# Editing a Minibinder Against an Amidase

The starting design was a 64-residue minibinder that laid two helices across a largely hydrophobic patch on its target, an amidase from Alphaproteobacteria (possibly a single domain of it).

Target sequence: MFTPIKNTPPGLVALDATGKITDADYKDTFEPQLDAAVAAHSKARVLIRFGPEFDGYSAHAALDDAMLGMKHWSHFERLAVVTDVDWIEHGVRLFAPLIPAKVRIFPVGSLDEALAWAAA

Starting design: NRFDEVFKEFIETRKKGIKLHERYMNESDSMSDKEEKETLDESQYYFMKLFGLFLELIEIAAEQ

Modelled complex:
Amino acid sequence: MFTPIKNTPPGLVALDATGKITDADYKDTFEPQLDAAVAAHSKARVLIRFGPEFDGYSAHAALDDAMLGMKHWSHFERLAVVTDVDWIEHGVRLFAPLIPAKVRIFPVGSLDEALAWAAA
Amino acid sequence: NRFDEVFKEFIETRKKGIKLHERYMNESDSMSDKEEKETLDESQYYFMKLFGLFLELIEIAAEQ
């Protein structure tokens, strides 16, 4: 599931990914918040944390992630990925250089730094 | 072989996408609206192509 991160600055979409991320998590939580941020600010600032309680994606959730990225291709300003999960980090490093946004990866222990960077 | 051919195309596609990303991030403030849209559309095309090539590499590897 996606749960809001406490003390998130206004205008930042900051979510903690816990358990297995499903299709419903994207449609019910991430997509509405991203849509609202883009509507309010024309570009979204996003932080997603993949901490120790993250258990991966369902197959449908991976497709929804790609589709949401395509829907908002030009509407990201900053994207922070907070994780120690190696395959998340490697995937981000492989594809992020093509995304028209500032993208950074932070260790799980650097959440406060990541929040400040994403909101800046 | 087919894996090597797809991998070469993946590398070349990624290089092209990275060039567009760097141009956009460095020059977007000086682009006209038309130039910006064309650059963003092309960058999206290379990202989609790269993702498709990545999935194809996975499928070829799974067949081994």
């Amino acid at each position: 599931m996606f749960t809001p991160i406490k003390n998130t600055p206004p205008g930042l979409v900051a979510l903690d990914a816990t358990g297995k991320i499903t299709d419903a998590d994207y449609k019910d939580t991430f997509e509405p918040q991203l849509d609202a941020a883009v509507a309010a600010h024309s570009k979204a600032r996003v932080l997603i944390r993949f901490g120790p309680e993250f258990d991966g994606y369902s197959a449908h959730a991976a497709l929804d992630d790609a589709m949401l990225g395509m829907k908002h291709w030009s509407h990201f300003e900053r994207l922070a990925v907070v994780t120690d999960v190696d395959w998340i980090e490697h995937g981000v490093r492989l594809f992020a250089p093509l995304i028209p946004a500032k993208v950074r990866i932070f260790p799980v222990g650097s959440l406060d730094e990541a929040l400040a960077w994403a909101a800046a | 072989n087919r894996f090597d051919e797809v991998f070469k195309e993946f590398i070349e596609t990624r290089k092209k996408g990275i060039k567009l990303h760097e141009r956009y991030m460095n020059e977007s403030d000086s682009m006209s609206d038309k130039e910006e849209k064309e650059t963003l559309d092309e960058s999206q095309y290379y990202f989609m192509k790269l993702f498709g090539l990545f999935l194809e590499l996975i499928e070829i590897a799974a067949e081994q």

Binder helix 1 followed the target from L94 to A101, while helix 2 covered target M70, W73, F95 and L98. Nothing was measured: all structures and outcomes here are computational predictions. Each variant was made from the best design so far, called the parent. Residues belong to the binder unless identified as the target's.

## 1. Q44->E and M48->V

On helix 2, Q44 hydrogen-bonded to the backbone of target M70 and lay against target M70 and W73; M48 also touched that methionine. Relative to the parent, the pair was predicted to be highly detrimental to binding. No reliable pose emerged. Glutamate cannot donate a hydrogen bond as glutamine does, although either edit could have been responsible.

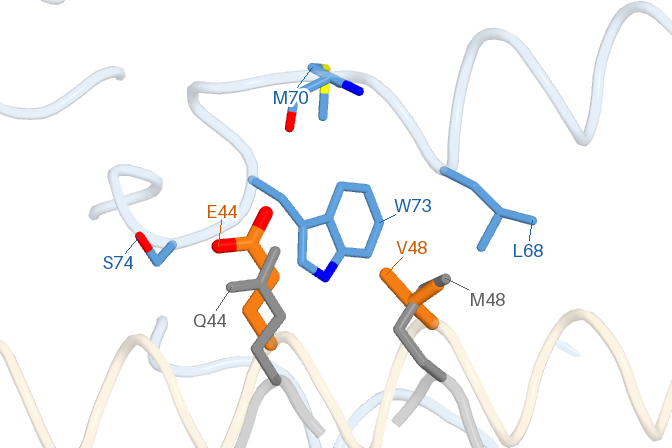
Q44->E and M48->V, with old side chains gray, new ones orange, and target L68, M70, W73 and S74 blue. Throughout, dashed lines are the polar contacts of just the one model drawn; the discussion ignores those that don't recur across predictions.

## 2. G17->S

G17, on helix 1, only grazed target L98. Swapping in serine was expected to leave a much weaker binder. Its placement became uncertain, perhaps because even a small side chain crowded this spot.

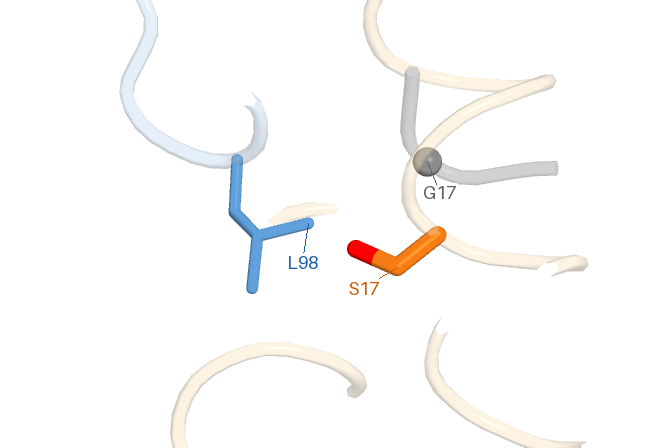
G17->S beside target L98.

## 3. F10->M and L50->R

F10, on helix 1, rested on target L94, and L50, on helix 2, met target F95 and L98. Predicted affinity worsened sharply, and no dependable complex was found. Burying arginine's charge among hydrophobic residues was a plausible cause, but the edits were not separated.

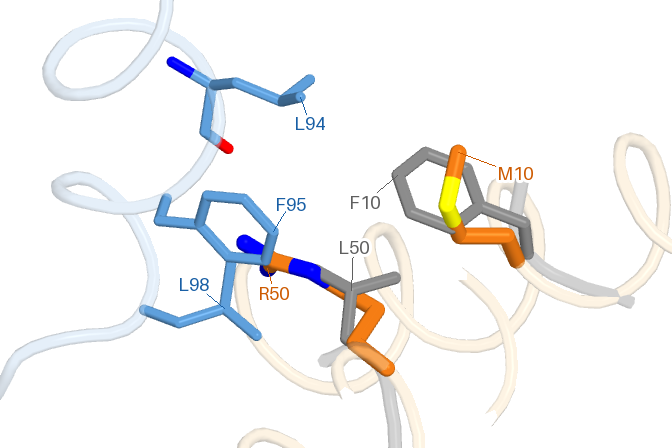
F10->M and L50->R, superimposed on the parent's pose, with target L94, F95 and L98.

## 4. Y24->A

Y24, on helix 1, hydrogen-bonded to target K43 and covered target P100. Compared with the parent, Y24->A was predicted to reduce affinity greatly. The binder could not be placed reliably, possibly because alanine left the proline uncovered as well as removing the bond.

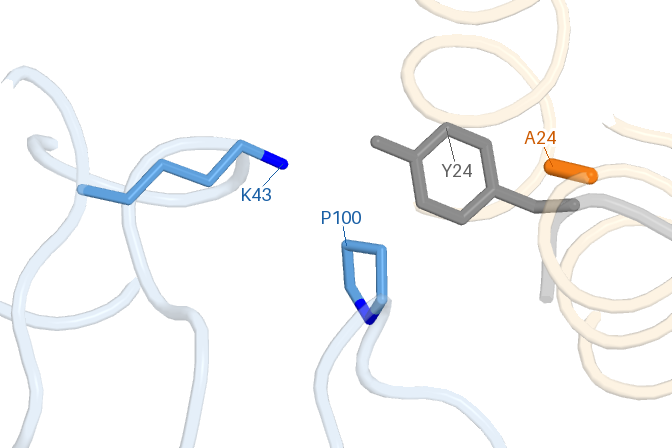
Y24->A, overlaid on the parent's pose, with target K43 and P100.

## 5. Q44->M

This edit replaced only the glutamine that lay against target W73 and bonded to the backbone of target M70. It was predicted to be very harmful to binding, and the pose was unresolved. Methionine has similar length but no donor group, suggesting that packing alone was insufficient here.

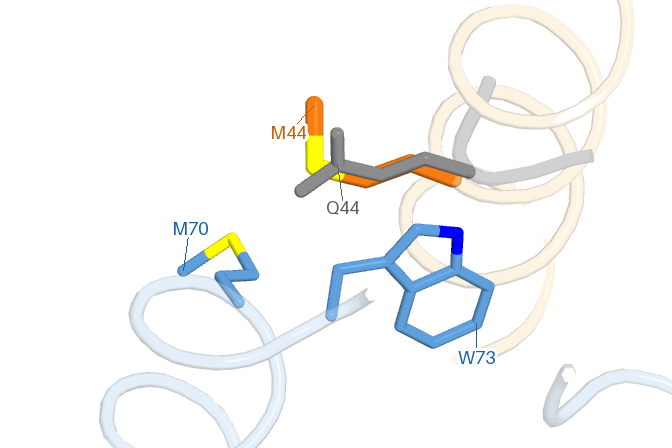
Q44->M beside target M70 and W73.

## 6. F47->I

F47, on helix 2, sat amid target M70, W73, F95, L98 and I99. Substituting isoleucine was expected to weaken binding severely. No convincing arrangement remained; a shorter, branched side chain probably could not span the surface that the ring had covered.

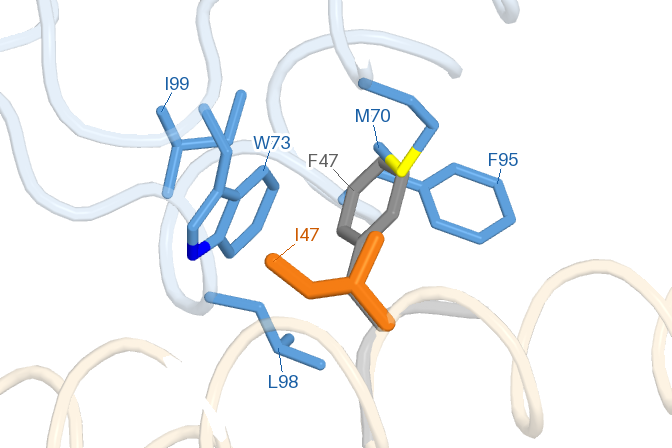
F47->I, laid onto the parent's pose, with target M70, W73, F95, L98 and I99.

## 7. H21->Y and L40->V

H21, on helix 1, touched target P97 and L98 and hydrogen-bonded to the target backbone at P97 and I99. L40, on helix 2, touched target S74 and P100, and its backbone bonded to target W73. Computed affinity fell steeply, with no trustworthy pose. Tyrosine may have been too bulky, valine too short, or both.

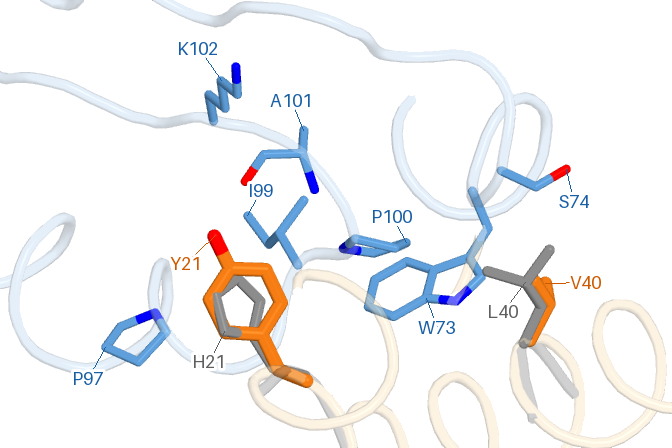
H21->Y and L40->V, superimposed on the parent's pose, with target W73, S74, P97, I99, P100, A101 and K102.

## 8. S43->I

S43, on helix 2, hydrogen-bonded to target W73. Isoleucine was predicted to lower affinity far below the parent's. The docking became uncertain, plausibly because the edit removed a hydroxyl and added bulk beside the tryptophan.

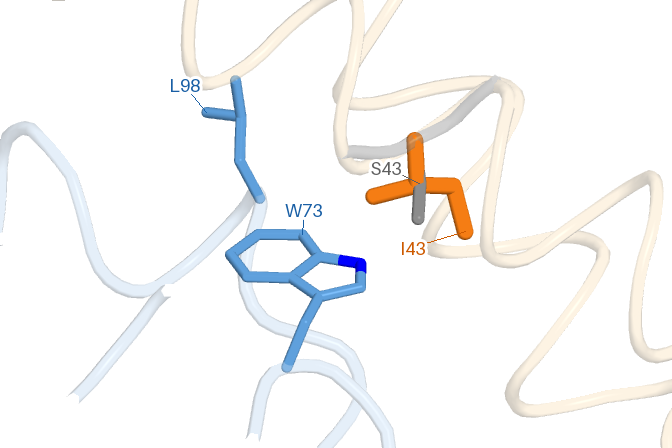
S43->I, overlaid on the parent's pose, with target W73 and L98.

## 9. L40->Y and L50->Q

L40 lay by target W73, S74 and P100, and L50 by target F95 and L98. Together, the edits were predicted to be strongly detrimental to binding. Without a reliable pose, crowding by tyrosine could not be distinguished from the cost of burying glutamine's amide.

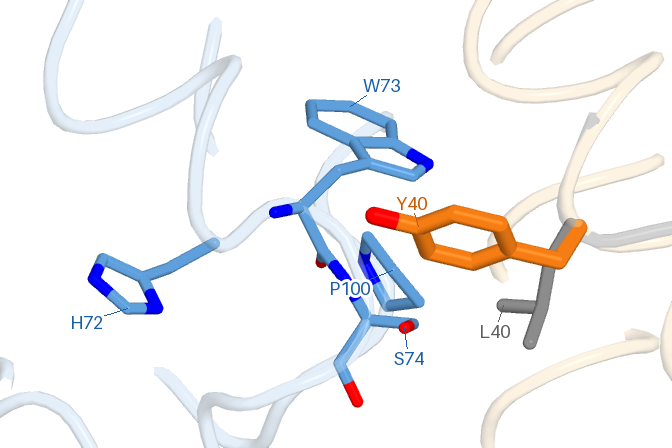
L40->Y, laid onto the parent's pose, with target H72, W73, S74 and P100.

## 10. F10->T and H21->Y

F10 covered target L94, while H21 bonded to the target backbone at P97 and I99. Swapping in this pair was expected to give a far weaker binder, and its position was undetermined. Both variants containing Y21 had fared badly, casting suspicion on the large, rigid ring without isolating its effect.

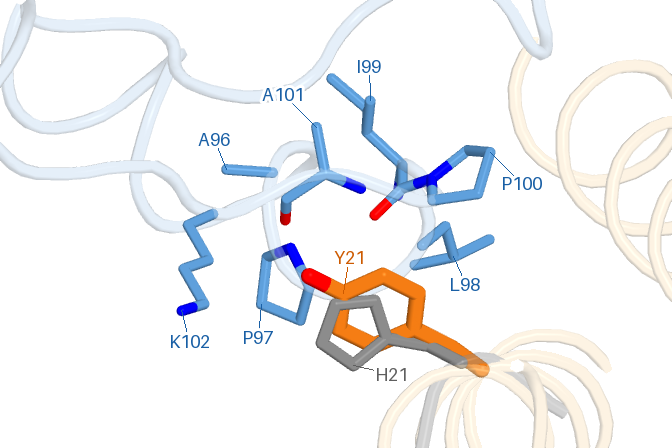
H21->Y, superimposed on the parent's pose, with target residues A96 through K102.

## 11. L50->T

In the parent, still the starting design, L50 leaned on target F95 and L98. With threonine there, predicted affinity improved. T50 touched only target L98, which R14 now also reached. A smaller side chain may have let the helices settle more closely around that leucine. This variant became the parent.

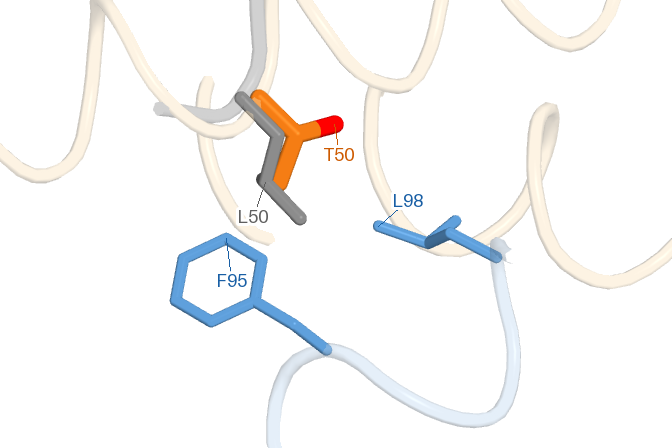
L50->T beside target F95 and L98.

## 12. M48->L

M48, on helix 2, contacted only target M70. Compared with the parent, M48->L was predicted to roughly preserve affinity. Leucine made the same contact, suggesting that another hydrophobic side chain of similar size sufficed. The edit was not kept.

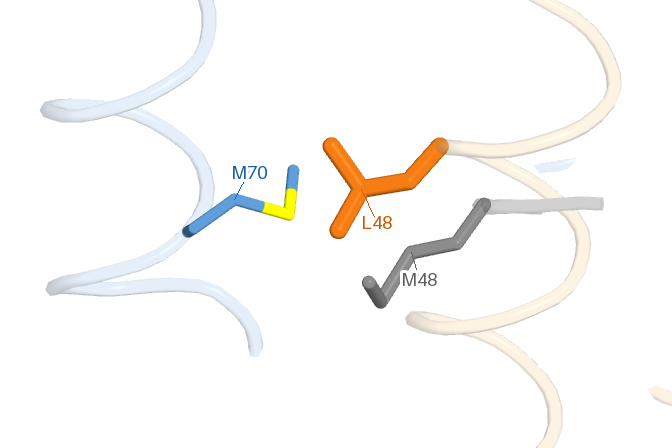
M48->L beside target M70.

## 13. Q44->V

Q44 still touched target M70 and W73 and bonded to the former's backbone. Valine was predicted to be very damaging to binding. No credible pose remained, consistent with a need for both reach and a hydrogen-bond donor.

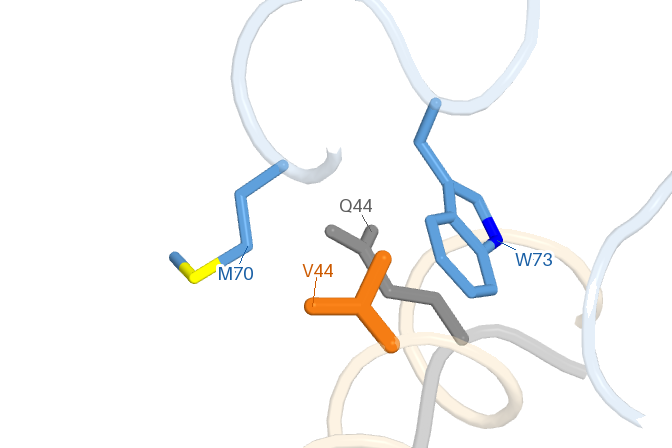
Q44->V beside target M70 and W73.

## 14. E22->N and Q44->K

E22, on helix 1, had no lasting contact with the target, whereas Q44 engaged target M70 and W73. Swapping in both edits was expected to make a stronger binder. N22 likewise stayed off the target, and K44 preserved the packing and the backbone bond, as suits a long side chain ending in a donor. The unchanged contacts did not explain the gain, and neither edit could be credited alone. Both were carried forward.

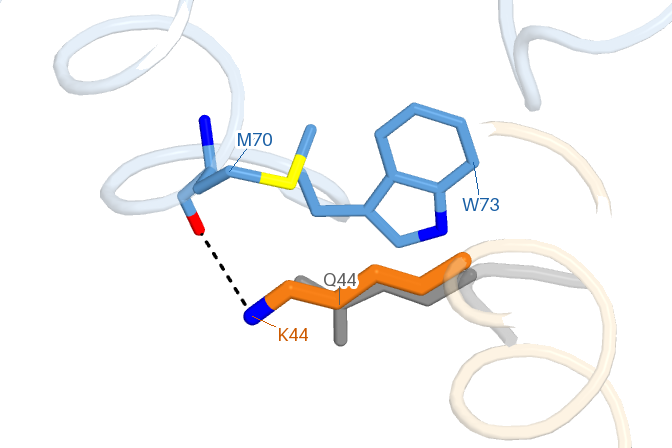
Q44->K beside target M70 and W73.

## 15. H21->M

H21 lay over target P97 and L98, bonding to the target backbone at P97 and I99. With methionine, computed affinity was about the same. M21 lacked those bonds but touched target P97 through P100, and F47 gained contact with target I99. Y24 lost its bond to target K43, and M25 lost a contact the parent had with target K102. Broader packing may have offset the losses. The parent was retained.

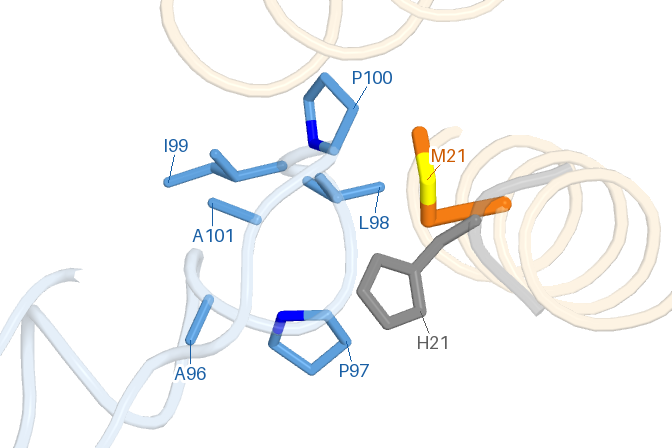
H21->M beside target residues A96 through A101.

## 16. I18->V

I18, on helix 1, rested against target P97. Valine was predicted to leave affinity near the parent's. It still reached the proline, so isoleucine's extra carbon appeared dispensable. The edit was not adopted.

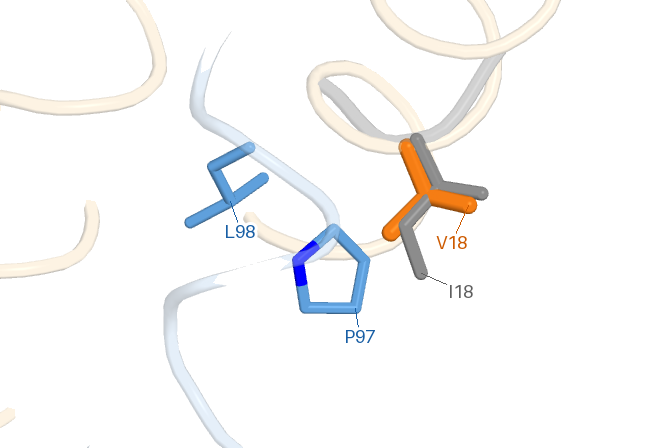
I18->V beside target P97 and L98.

## 17. F47->L and F54->I

On helix 2, F47 contacted target M70, W73, F95 and L98, and F54 covered target L94 and F95. The pair was predicted to be highly detrimental to binding. L47 no longer reached target M70, and I54 merely brushed target F95. L40 exchanged its backbone bond to target W73 for packing, while H21 and M25 lost target L98 and K102, respectively. The smaller side chains probably covered the hydrophobic patch poorly, though their separate effects were unknown.

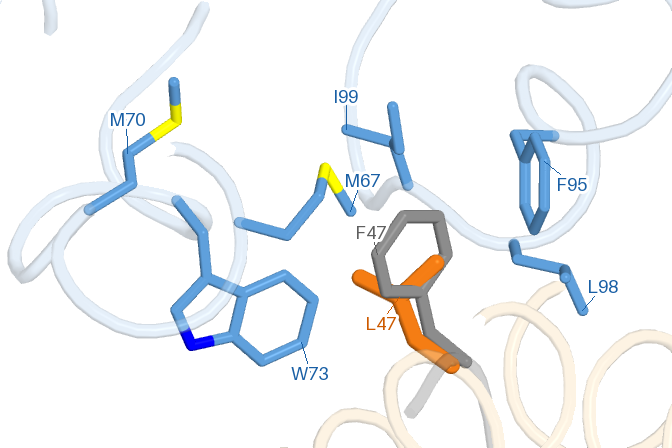
F47->L among target M67, M70, W73, F95, L98 and I99.

## 18. H21->R

The parent's H21 touched target P97 and L98 and bonded to the target backbone at P97 and I99. Substituting arginine was expected to strengthen binding. R21 lay along target P97, L98 and I99 and hydrogen-bonded to the target backbone at I99 and A101. I18 gained target L98, although M25 lost target K102 and F47 lost target M70. Arginine seemed to combine methionine's flexible packing with donors suited to the loop's carbonyls. This variant became the parent.

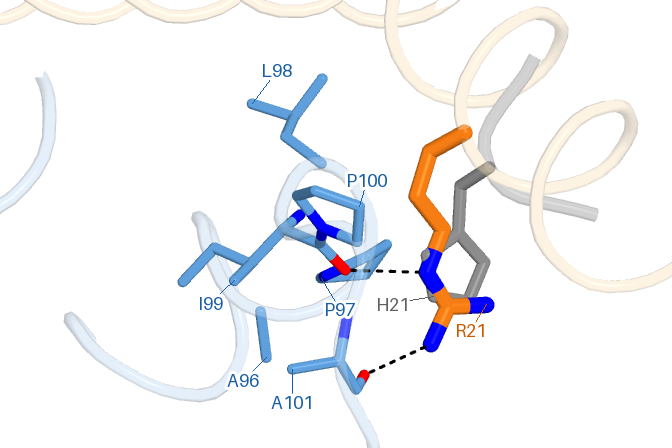
H21->R beside target residues A96 through A101.

## 19. M25->R

M25, on helix 1, sat against target P100 and A101. With arginine there, predicted affinity worsened. R25 made no persistent target contact, and the bonds from R21 to target A101 and from Y24 to target K43 disappeared, although F51 gained target A66. The edit may have traded useful packing for repulsion near R21 and the target's lysines. It was discarded.

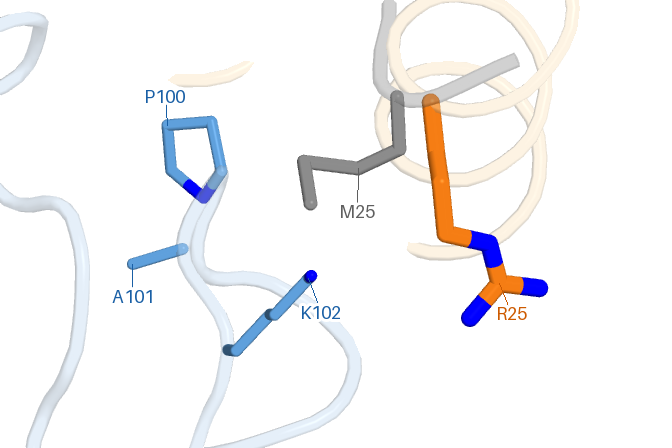
M25->R beside target P100, A101 and K102.

## What the target wants from a binder

The best design was variant 18, carrying H21->R, E22->N, Q44->K and L50->T. It was predicted to bind far better than the starting design, with a confidently modelled interface in which T50 touched target F95 as well as L98.

Final design: NRFDEVFKEFIETRKKGIKLRNRYMNESDSMSDKEEKETLDESKYYFMKTFGLFLELIEIAAEQ

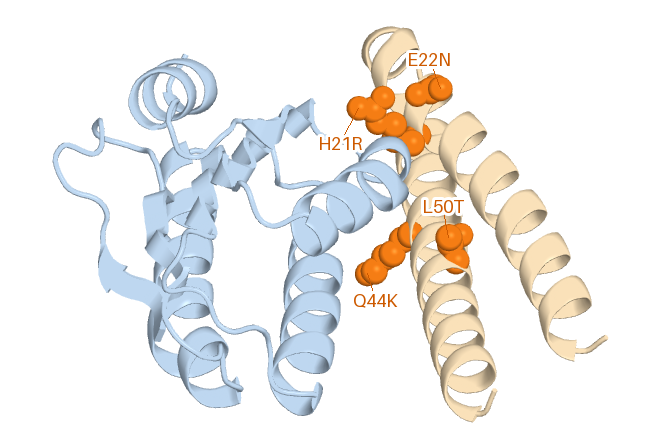
The final complex, with the target pale blue, the binder pale orange, and side chains that differ from the start as orange spheres.

The predictions favor an aromatic core, with F47 against target W73, F95 and L98, and F10, F51 and F54 over the target's L94 and F95 patch. Of these rings, only F47 was edited alone. Nearby, they favor small residues: glycine at 17, threonine at 50, and serine at 43 to bond with target W73.

Around that core, they favor long donors that reach the target's backbone: arginine at 21 for the loop at target I99 and A101, and lysine or glutamine at 44 for target M70. R14, never edited, played a similar role at target L94. Y24, M25 and L40 supplied nonpolar cover for target P100, while positions 18 and 48 tolerated conservative hydrophobic replacements.

The predictions disfavor shrinking the rings at 24 and 47, adding bulk at 17 or 43, removing the donor at 44, and placing arginine at 25. Tyrosine at 21, replacements for L40 and long polar residues at 50 also warrant caution, though they appeared only in paired edits.